Biochemist: The target is the DUF4142 domain-containing protein from Cruoricaptor ignavus.

Target sequence: MKFLISLFAAFTILLQVSTEELRSFYPKASESHQNAKTFVEMAERSNASDVAGKAYKAAAKVILSKFEKGAGRKEMISGGIKSLESLIAANPRNTELRVIRMSLQENLPGIVGYKKNLAEDKKFILEHYKSENKRTQQLIRDFSEYSKTMTPTEKAMLK

Starting minibinder: NKKKKKIKKILKKIIKILKKQLKALKKKKKKKKKNDPELDEAIDDVEDKIFDLEFAIGYPEPD

Structural biologist: All structures here, and all verdicts on whether binding rises, falls or holds, are computed rather than measured.

Biochemist: Would p.Phe51Tyr with p.Phe55Trp, in the binder's second helix, mature affinity?

Structural biologist: No, predicted affinity stays flat, so the starting design remains the parent. Tyr51 keeps most of the phenylalanine's hydrophobic contacts and adds hydrogen bonds to target Ser65 and the Lys66 backbone. Trp55 trades target Phe67 for Lys66 and Pro109.

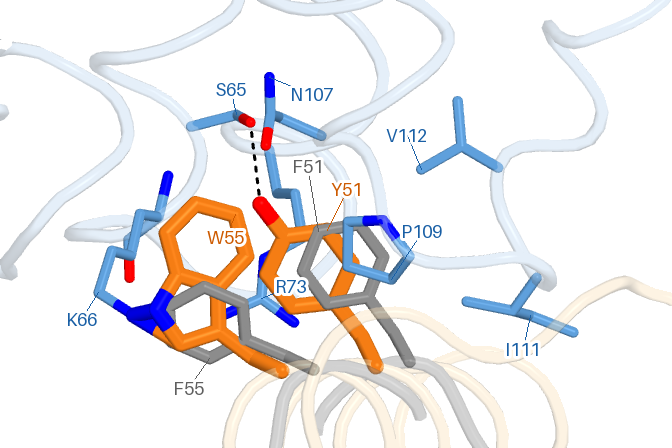
Binder p.Phe51Tyr and p.Phe55Trp near target Ser65, Lys66 and Pro109, with old side chains gray, new ones orange and target residues blue. These views use one predicted model apiece and draw its polar contacts as dashes; some don't hold up in repeat predictions, and the text doesn't count them.

Biochemist: Would p.Ile50Glu, p.Tyr59Phe, p.Pro60Arg and p.Glu61Leu leave it binding any differently?

Structural biologist: Essentially no differently, in the model, and the parent stays. Glu50 still meets target Ile111, while Phe59 leaves target Asn107, Leu108 and Pro109 for Glu31 and Phe67. Binder positions 60 and 61 hardly engage either way.

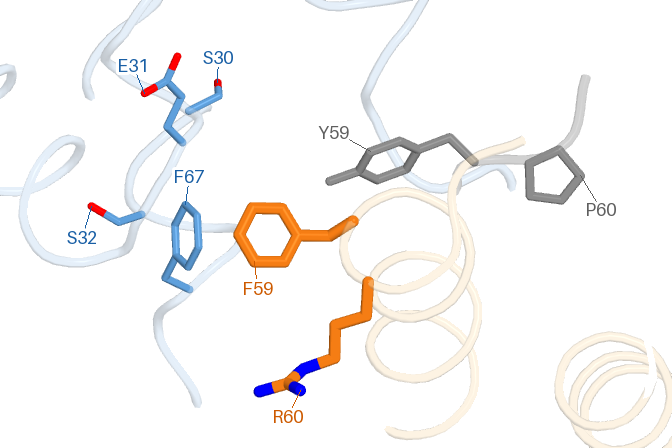
Binder p.Tyr59Phe and p.Pro60Arg with target Glu31 and Phe67, the old binder laid onto the new pose.

Biochemist: Do p.Asp48Pro and p.Glu54Leu make a weaker binder?

Structural biologist: Yes, far weaker by prediction, with no reliable placement. In the parent, Asp48 pairs with target Arg73, and Glu54 hydrogen-bonds to the backbone of target Gly110 and Ile111. Leucine's side chain cannot make those bonds, and proline may also distort the helix.

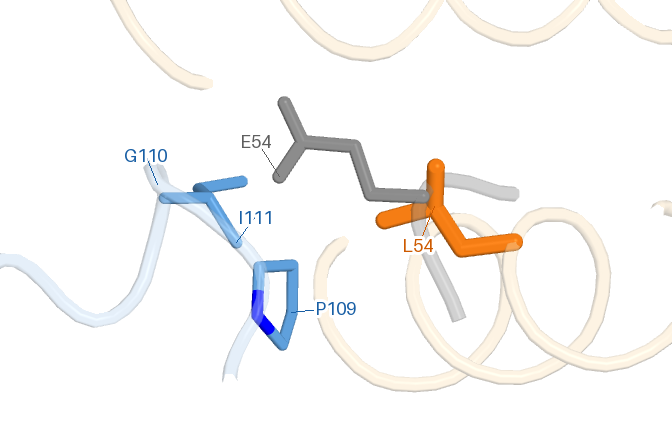
Binder p.Glu54Leu beside target Pro109, Gly110 and Ile111.

Biochemist: Would p.Glu47Asp, p.Glu54Leu and p.Phe55Lys count as affinity-maturing?

Structural biologist: No, predicted affinity erodes sharply and the pose is uncertain. Leu54 is common to both collapses, which suggests that its lost hydrogen bonds matter, although Lys55 also replaces the ring lying against target Phe67.

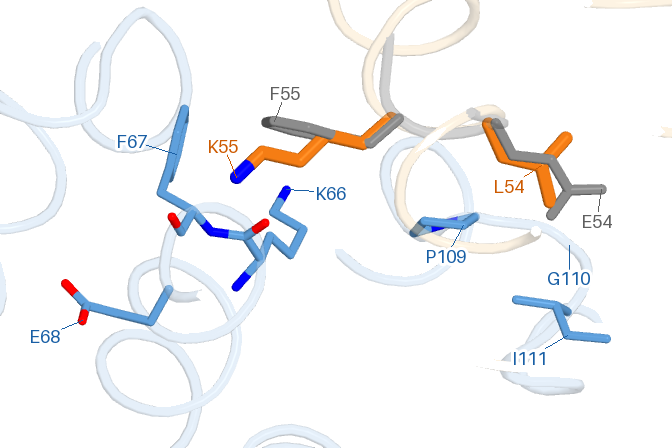
Binder p.Glu54Leu and p.Phe55Lys laid onto the parent's pose, near target Phe67, Gly110 and Ile111.

Biochemist: Would p.Glu47Ser and p.Phe51Met change binding?

Structural biologist: Yes, it is expected to weaken, and no dependable pose emerges. Serine cannot keep Glu47's salt bridge to target Lys74, and methionine replaces a ring nestled among target Ile77, Pro109, Ile111 and Val112. Either could be responsible.

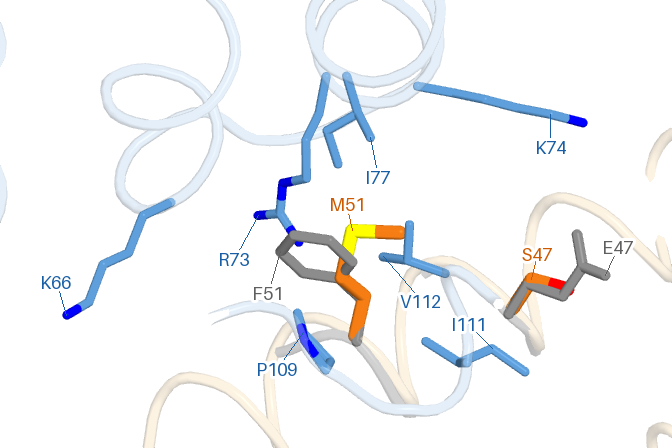
Binder p.Phe51Met and p.Glu47Ser near target Lys74, Ile77 and Val112.

Biochemist: Might p.Lys19Tyr with p.Phe51Tyr weaken it?

Structural biologist: It is predicted to be stronger, in fact, and becomes the parent. Lys19, in the first helix, had no lasting contact; Tyr19 rests against target Ile111 and hydrogen-bonds to its backbone. Tyr51 bonds to the target's Lys66 backbone. Tyr19 may be the difference from the first step, but it is not isolated.

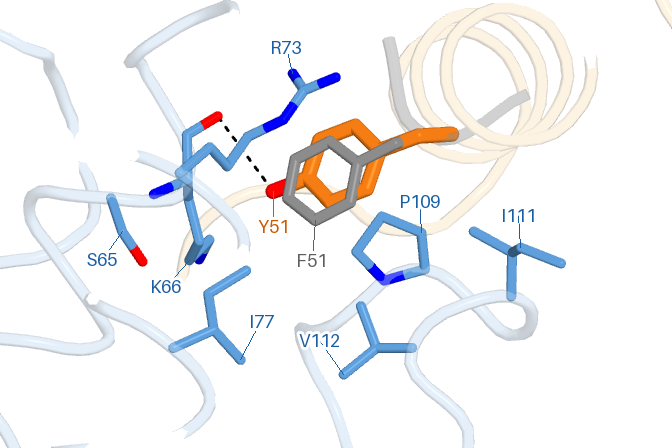
Binder p.Phe51Tyr among target Lys66, Arg73, Pro109 and Ile111.

Biochemist: Would p.Glu47Leu and p.Ile50His mature affinity?

Structural biologist: No, computed affinity drops steeply, without a trustworthy pose. Leu47 gives up the charge that pairs with target Lys74, and histidine may suit the greasy target Ile111 less than Ile50 does.

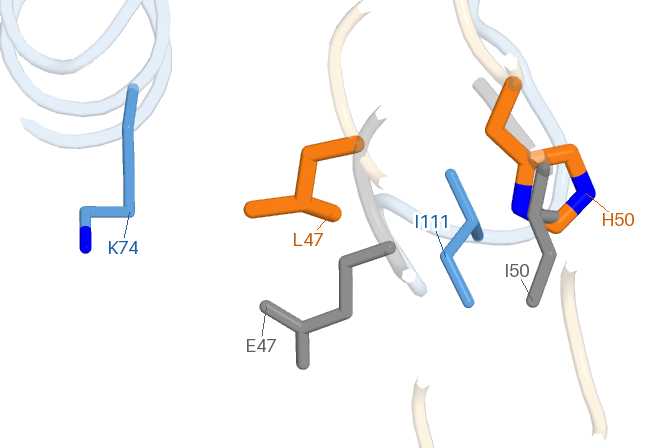
Binder p.Glu47Leu and p.Ile50His beside target Lys74 and Ile111.

Biochemist: Would p.Tyr19Trp, p.Ile50Phe, p.Tyr51Trp and p.Pro60Tyr alter binding?

Structural biologist: Yes, it is modelled as far weaker, with no convincing placement. Binder residues 19, 50 and 51 all touch target Ile111 in the parent, so enlarging them together may overcrowd it.

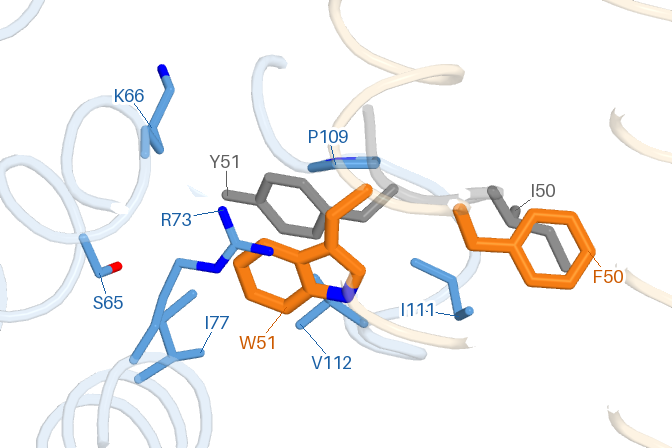
Binder p.Tyr51Trp and p.Ile50Phe near target Pro109, Ile111 and Val112.

Biochemist: Is the binder weaker with p.Tyr19Val and p.Asp52Thr?

Structural biologist: Yes, much weaker in the prediction. Val19 no longer reaches target Ile111, Thr52 loses the salt bridge to target Arg73, and binder Glu47 also slips off Ile111.

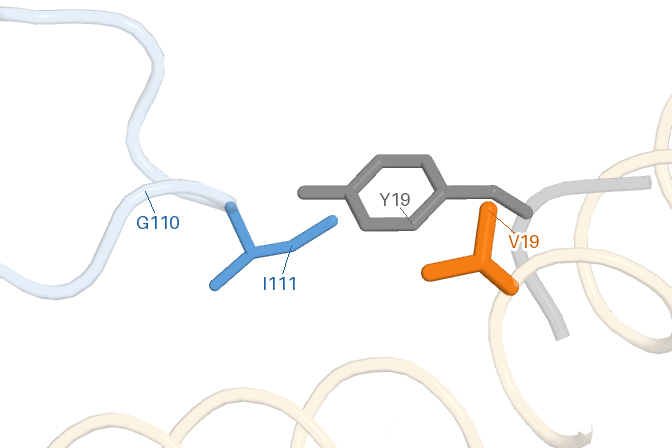
Binder p.Tyr19Val near target Gly110 and Ile111.

Biochemist: Are p.Leu22Phe, p.Glu47Leu, p.Phe55Gln and p.Asp63Glu affinity-maturing?

Structural biologist: No, they erode predicted affinity. Phe22 gains contact with target Ile111, but Leu47 loses the bridge to target Lys74, and Gln55 keeps target Lys66 while losing Pro109. Binder residue 63 stays uninvolved. The losses presumably outweigh the gain.

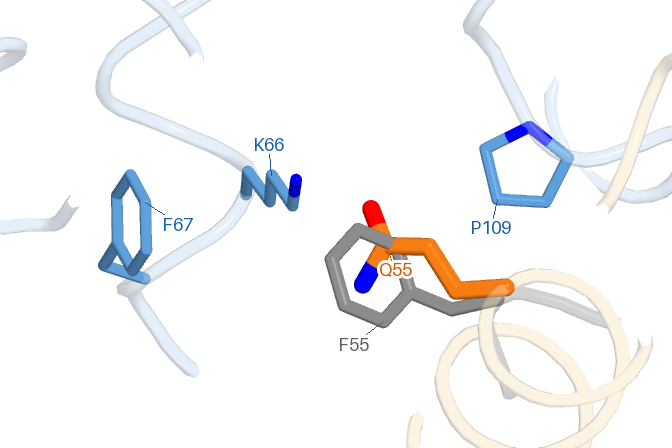
Binder p.Phe55Gln with target Lys66, Phe67 and Pro109.

Biochemist: Would p.Pro60Leu and p.Pro62Ser make any difference?

Structural biologist: Essentially none to modelled binding, so they are not kept. Neither position engages much before or after, though the pose shifts and binder Tyr59 leaves target Leu108 and Pro109.

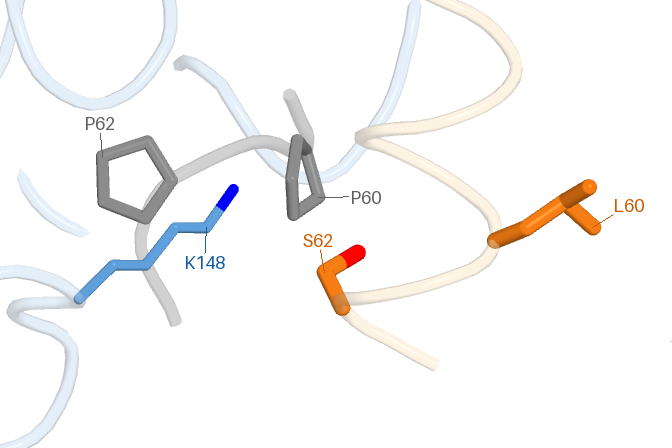
Binder p.Pro62Ser and p.Pro60Leu with target Lys148, the old binder laid onto the new pose.

Biochemist: Could p.Ile14Lys and p.Asp44Glu weaken binding?

Structural biologist: They strengthen it, by prediction, giving a new parent. The contacts don't explain why: binder position 14 stays off the target, and Glu44 loses Asp44's bridge to target Lys74.

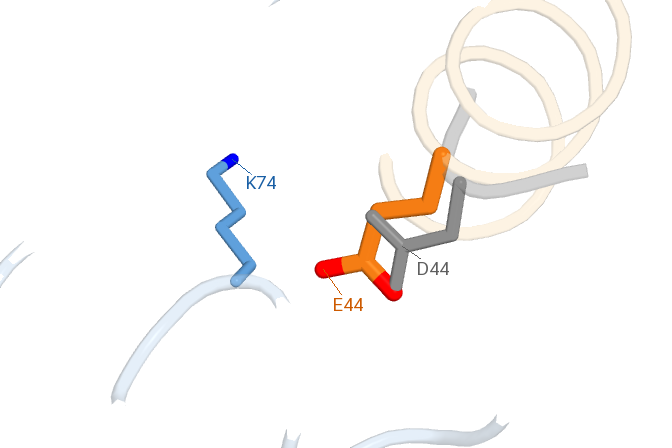
Binder p.Asp44Glu near target Lys74.

Biochemist: Would p.Phe55Trp with p.Pro62Ser mature affinity?

Structural biologist: No, expected affinity falls. Trp55 exchanges target Phe67 for Leu108, Ser62 loses faint contacts, and binder Asp48 and Tyr51 gain hydrogen bonds. None of that clearly explains the decline.

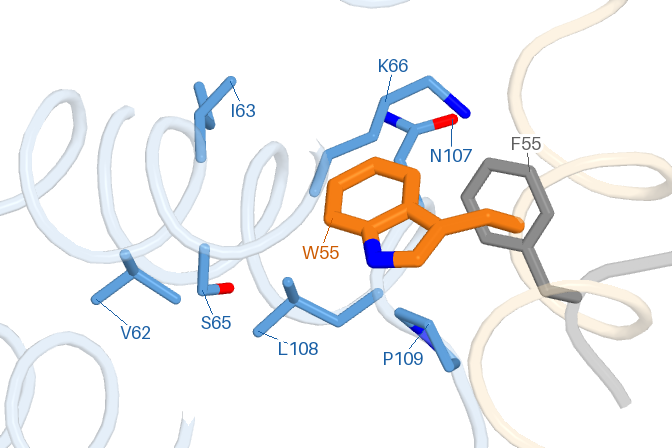
Binder p.Phe55Trp among target Lys66, Leu108 and Pro109.

Biochemist: Would p.Phe55Trp with p.Tyr59Asp bind any differently from the parent?

Structural biologist: Essentially no differently, as computed, so the parent stands. The pose shifts, and Asp59 gives up tyrosine's contacts with target Asn107, Leu108 and Pro109 for a salt bridge to target Lys66. Trp55 covers part of the vacated surface.

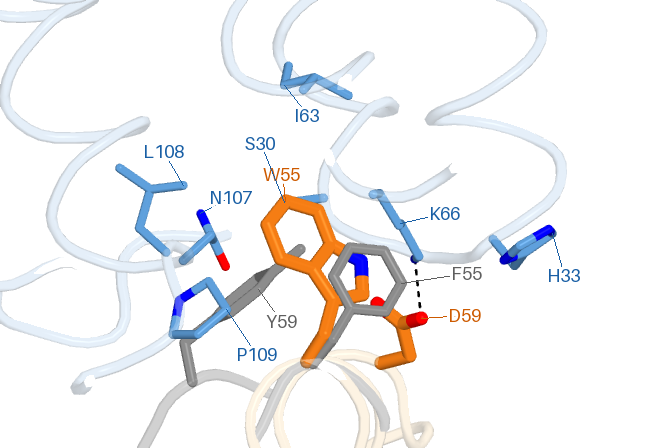
Binder p.Tyr59Asp and p.Phe55Trp with target Lys66, Leu108 and Pro109, the old binder laid onto the new pose.

Biochemist: Do p.Phe55Trp, p.Tyr59Asp, p.Pro60Leu and p.Pro62Ser together make it weaker?

Structural biologist: No, stronger in the model, and this becomes the parent. Trp55 now spans target Lys66, Asn107, Leu108 and Pro109, while Asp59 pairs with Lys66. Only the proline replacements separate this from the previous step. They scarcely contact the target, so perhaps they help by letting the helix end settle.

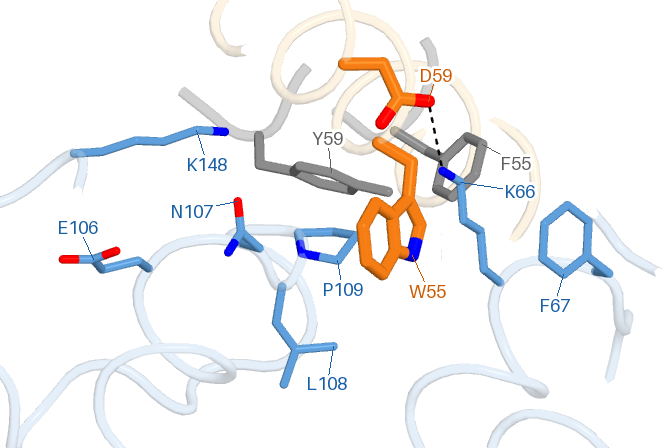
Binder p.Phe55Trp and p.Tyr59Asp with target Lys66, Asn107, Leu108 and Pro109.

Biochemist: Would p.Asp59Tyr and p.Leu60Glu be affinity-maturing?

Structural biologist: No, predicted affinity erodes. Tyr59 lies along target Ser30 to His33 but sacrifices the bridge to target Lys66, and binder Trp55 loses target Asn107. Glu60 stays clear of the target. Here the charge pair may be worth more than the added surface.

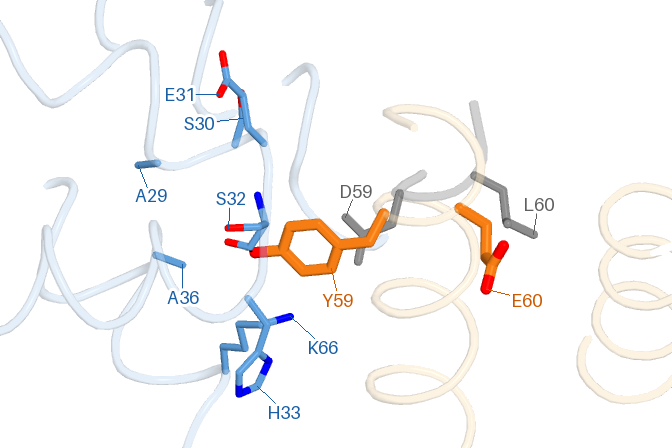
Binder p.Asp59Tyr and p.Leu60Glu with target Ser30, Ser32, His33 and Lys66.

Biochemist: Would p.Glu44Met, p.Glu47Asp and p.Glu54Gln change binding?

Structural biologist: Yes, it is predicted to strengthen, making this the parent. Met44 lies against target Gly70 and Lys74, and Asp47 bridges target Arg73 as well as Lys74, though binder Asp52 loses Arg73. Gln54 keeps the backbone bonds to target Gly110 and Ile111, suggesting that this site needs hydrogen bonding more than charge.

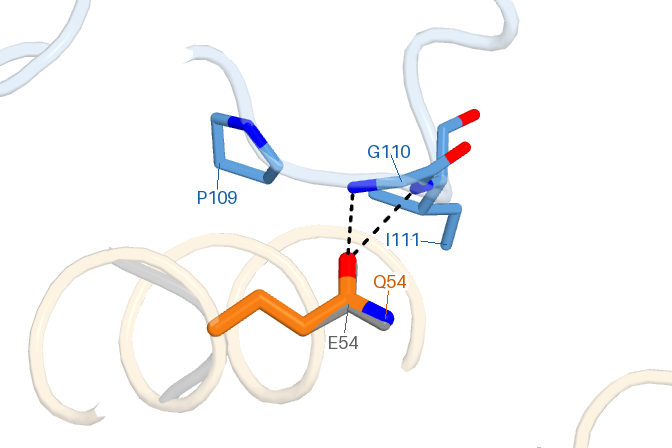
Binder p.Glu54Gln beside target Pro109, Gly110 and Ile111.

Biochemist: Would p.Tyr19Gln, p.Asp47Glu, p.Asp48Glu and p.Trp55Phe give a weaker binder?

Structural biologist: Yes, far weaker by computation. Gln19 loses target Ile111, Glu47 retains only target Lys74, and Phe55 abandons target Asn107 through Pro109. Glu48 keeps target Arg73 but loses its bond to the Gly70 backbone, and binder Asp59 parts from target Lys66. No single mutation can be blamed.

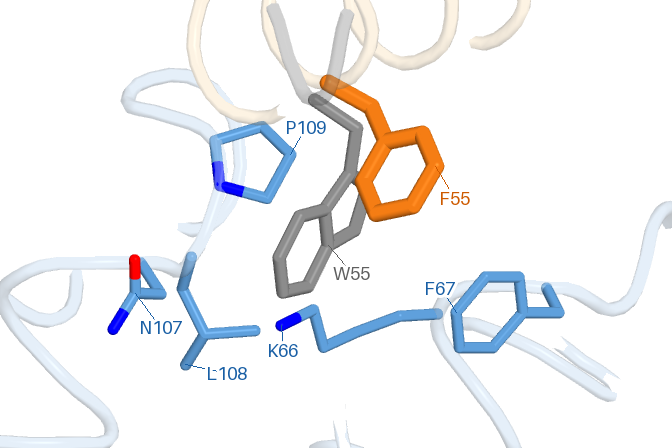
Binder p.Trp55Phe with target Lys66, Phe67, Leu108 and Pro109.

Biochemist: Which design is best overall?

Structural biologist: The parent that gained Met44, Asp47 and Gln54. It also carries Lys14, Tyr19, Tyr51, Trp55, Asp59, Leu60 and Ser62, and is predicted to bind far better than the start, with a confidently modelled interface.

Final sequence: NKKKKKIKKILKKKIKILYKQLKALKKKKKKKKKNDPELDEAIMDVDDKIYDLQWAIGDLESD

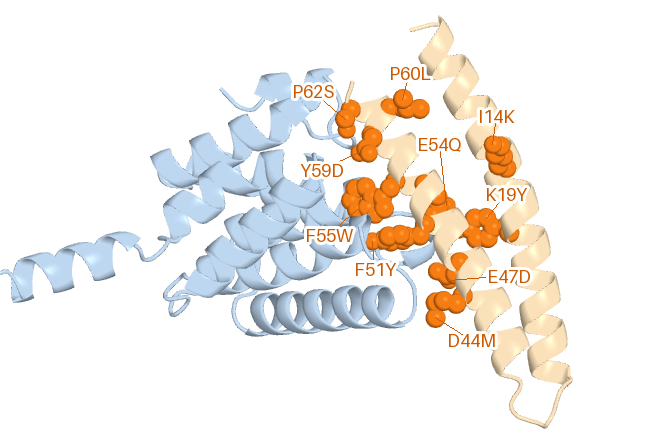
The final complex, with the target pale blue, the binder pale orange and side chains that differ from the start as orange spheres.

Biochemist: What does this target want from a binder?

Structural biologist: The predictions favor covering its hydrophobic patch around Pro109, Ile111 and Val112, with binder Tyr51 at the center and Tyr19 and Ile50 against Ile111. Binder position 54 needs a hydrogen-bonding side chain, glutamine or glutamate, for the target's Gly110 and Ile111 backbone. Position 55 suits an aromatic ring, with tryptophan paying off only alongside Asp59 and the proline replacements. Acids at binder 47, 48, 52 and 59 complement target Lys66, Lys69, Arg73 and Lys74, while 44 accommodates methionine.

Because the mutations came in groups, the cautions are inferences. The predictions disfavor leucine at binder 54, proline at 48, removing the acid at 47, shrinking Tyr19, and enlarging several residues around target Ile111 at once.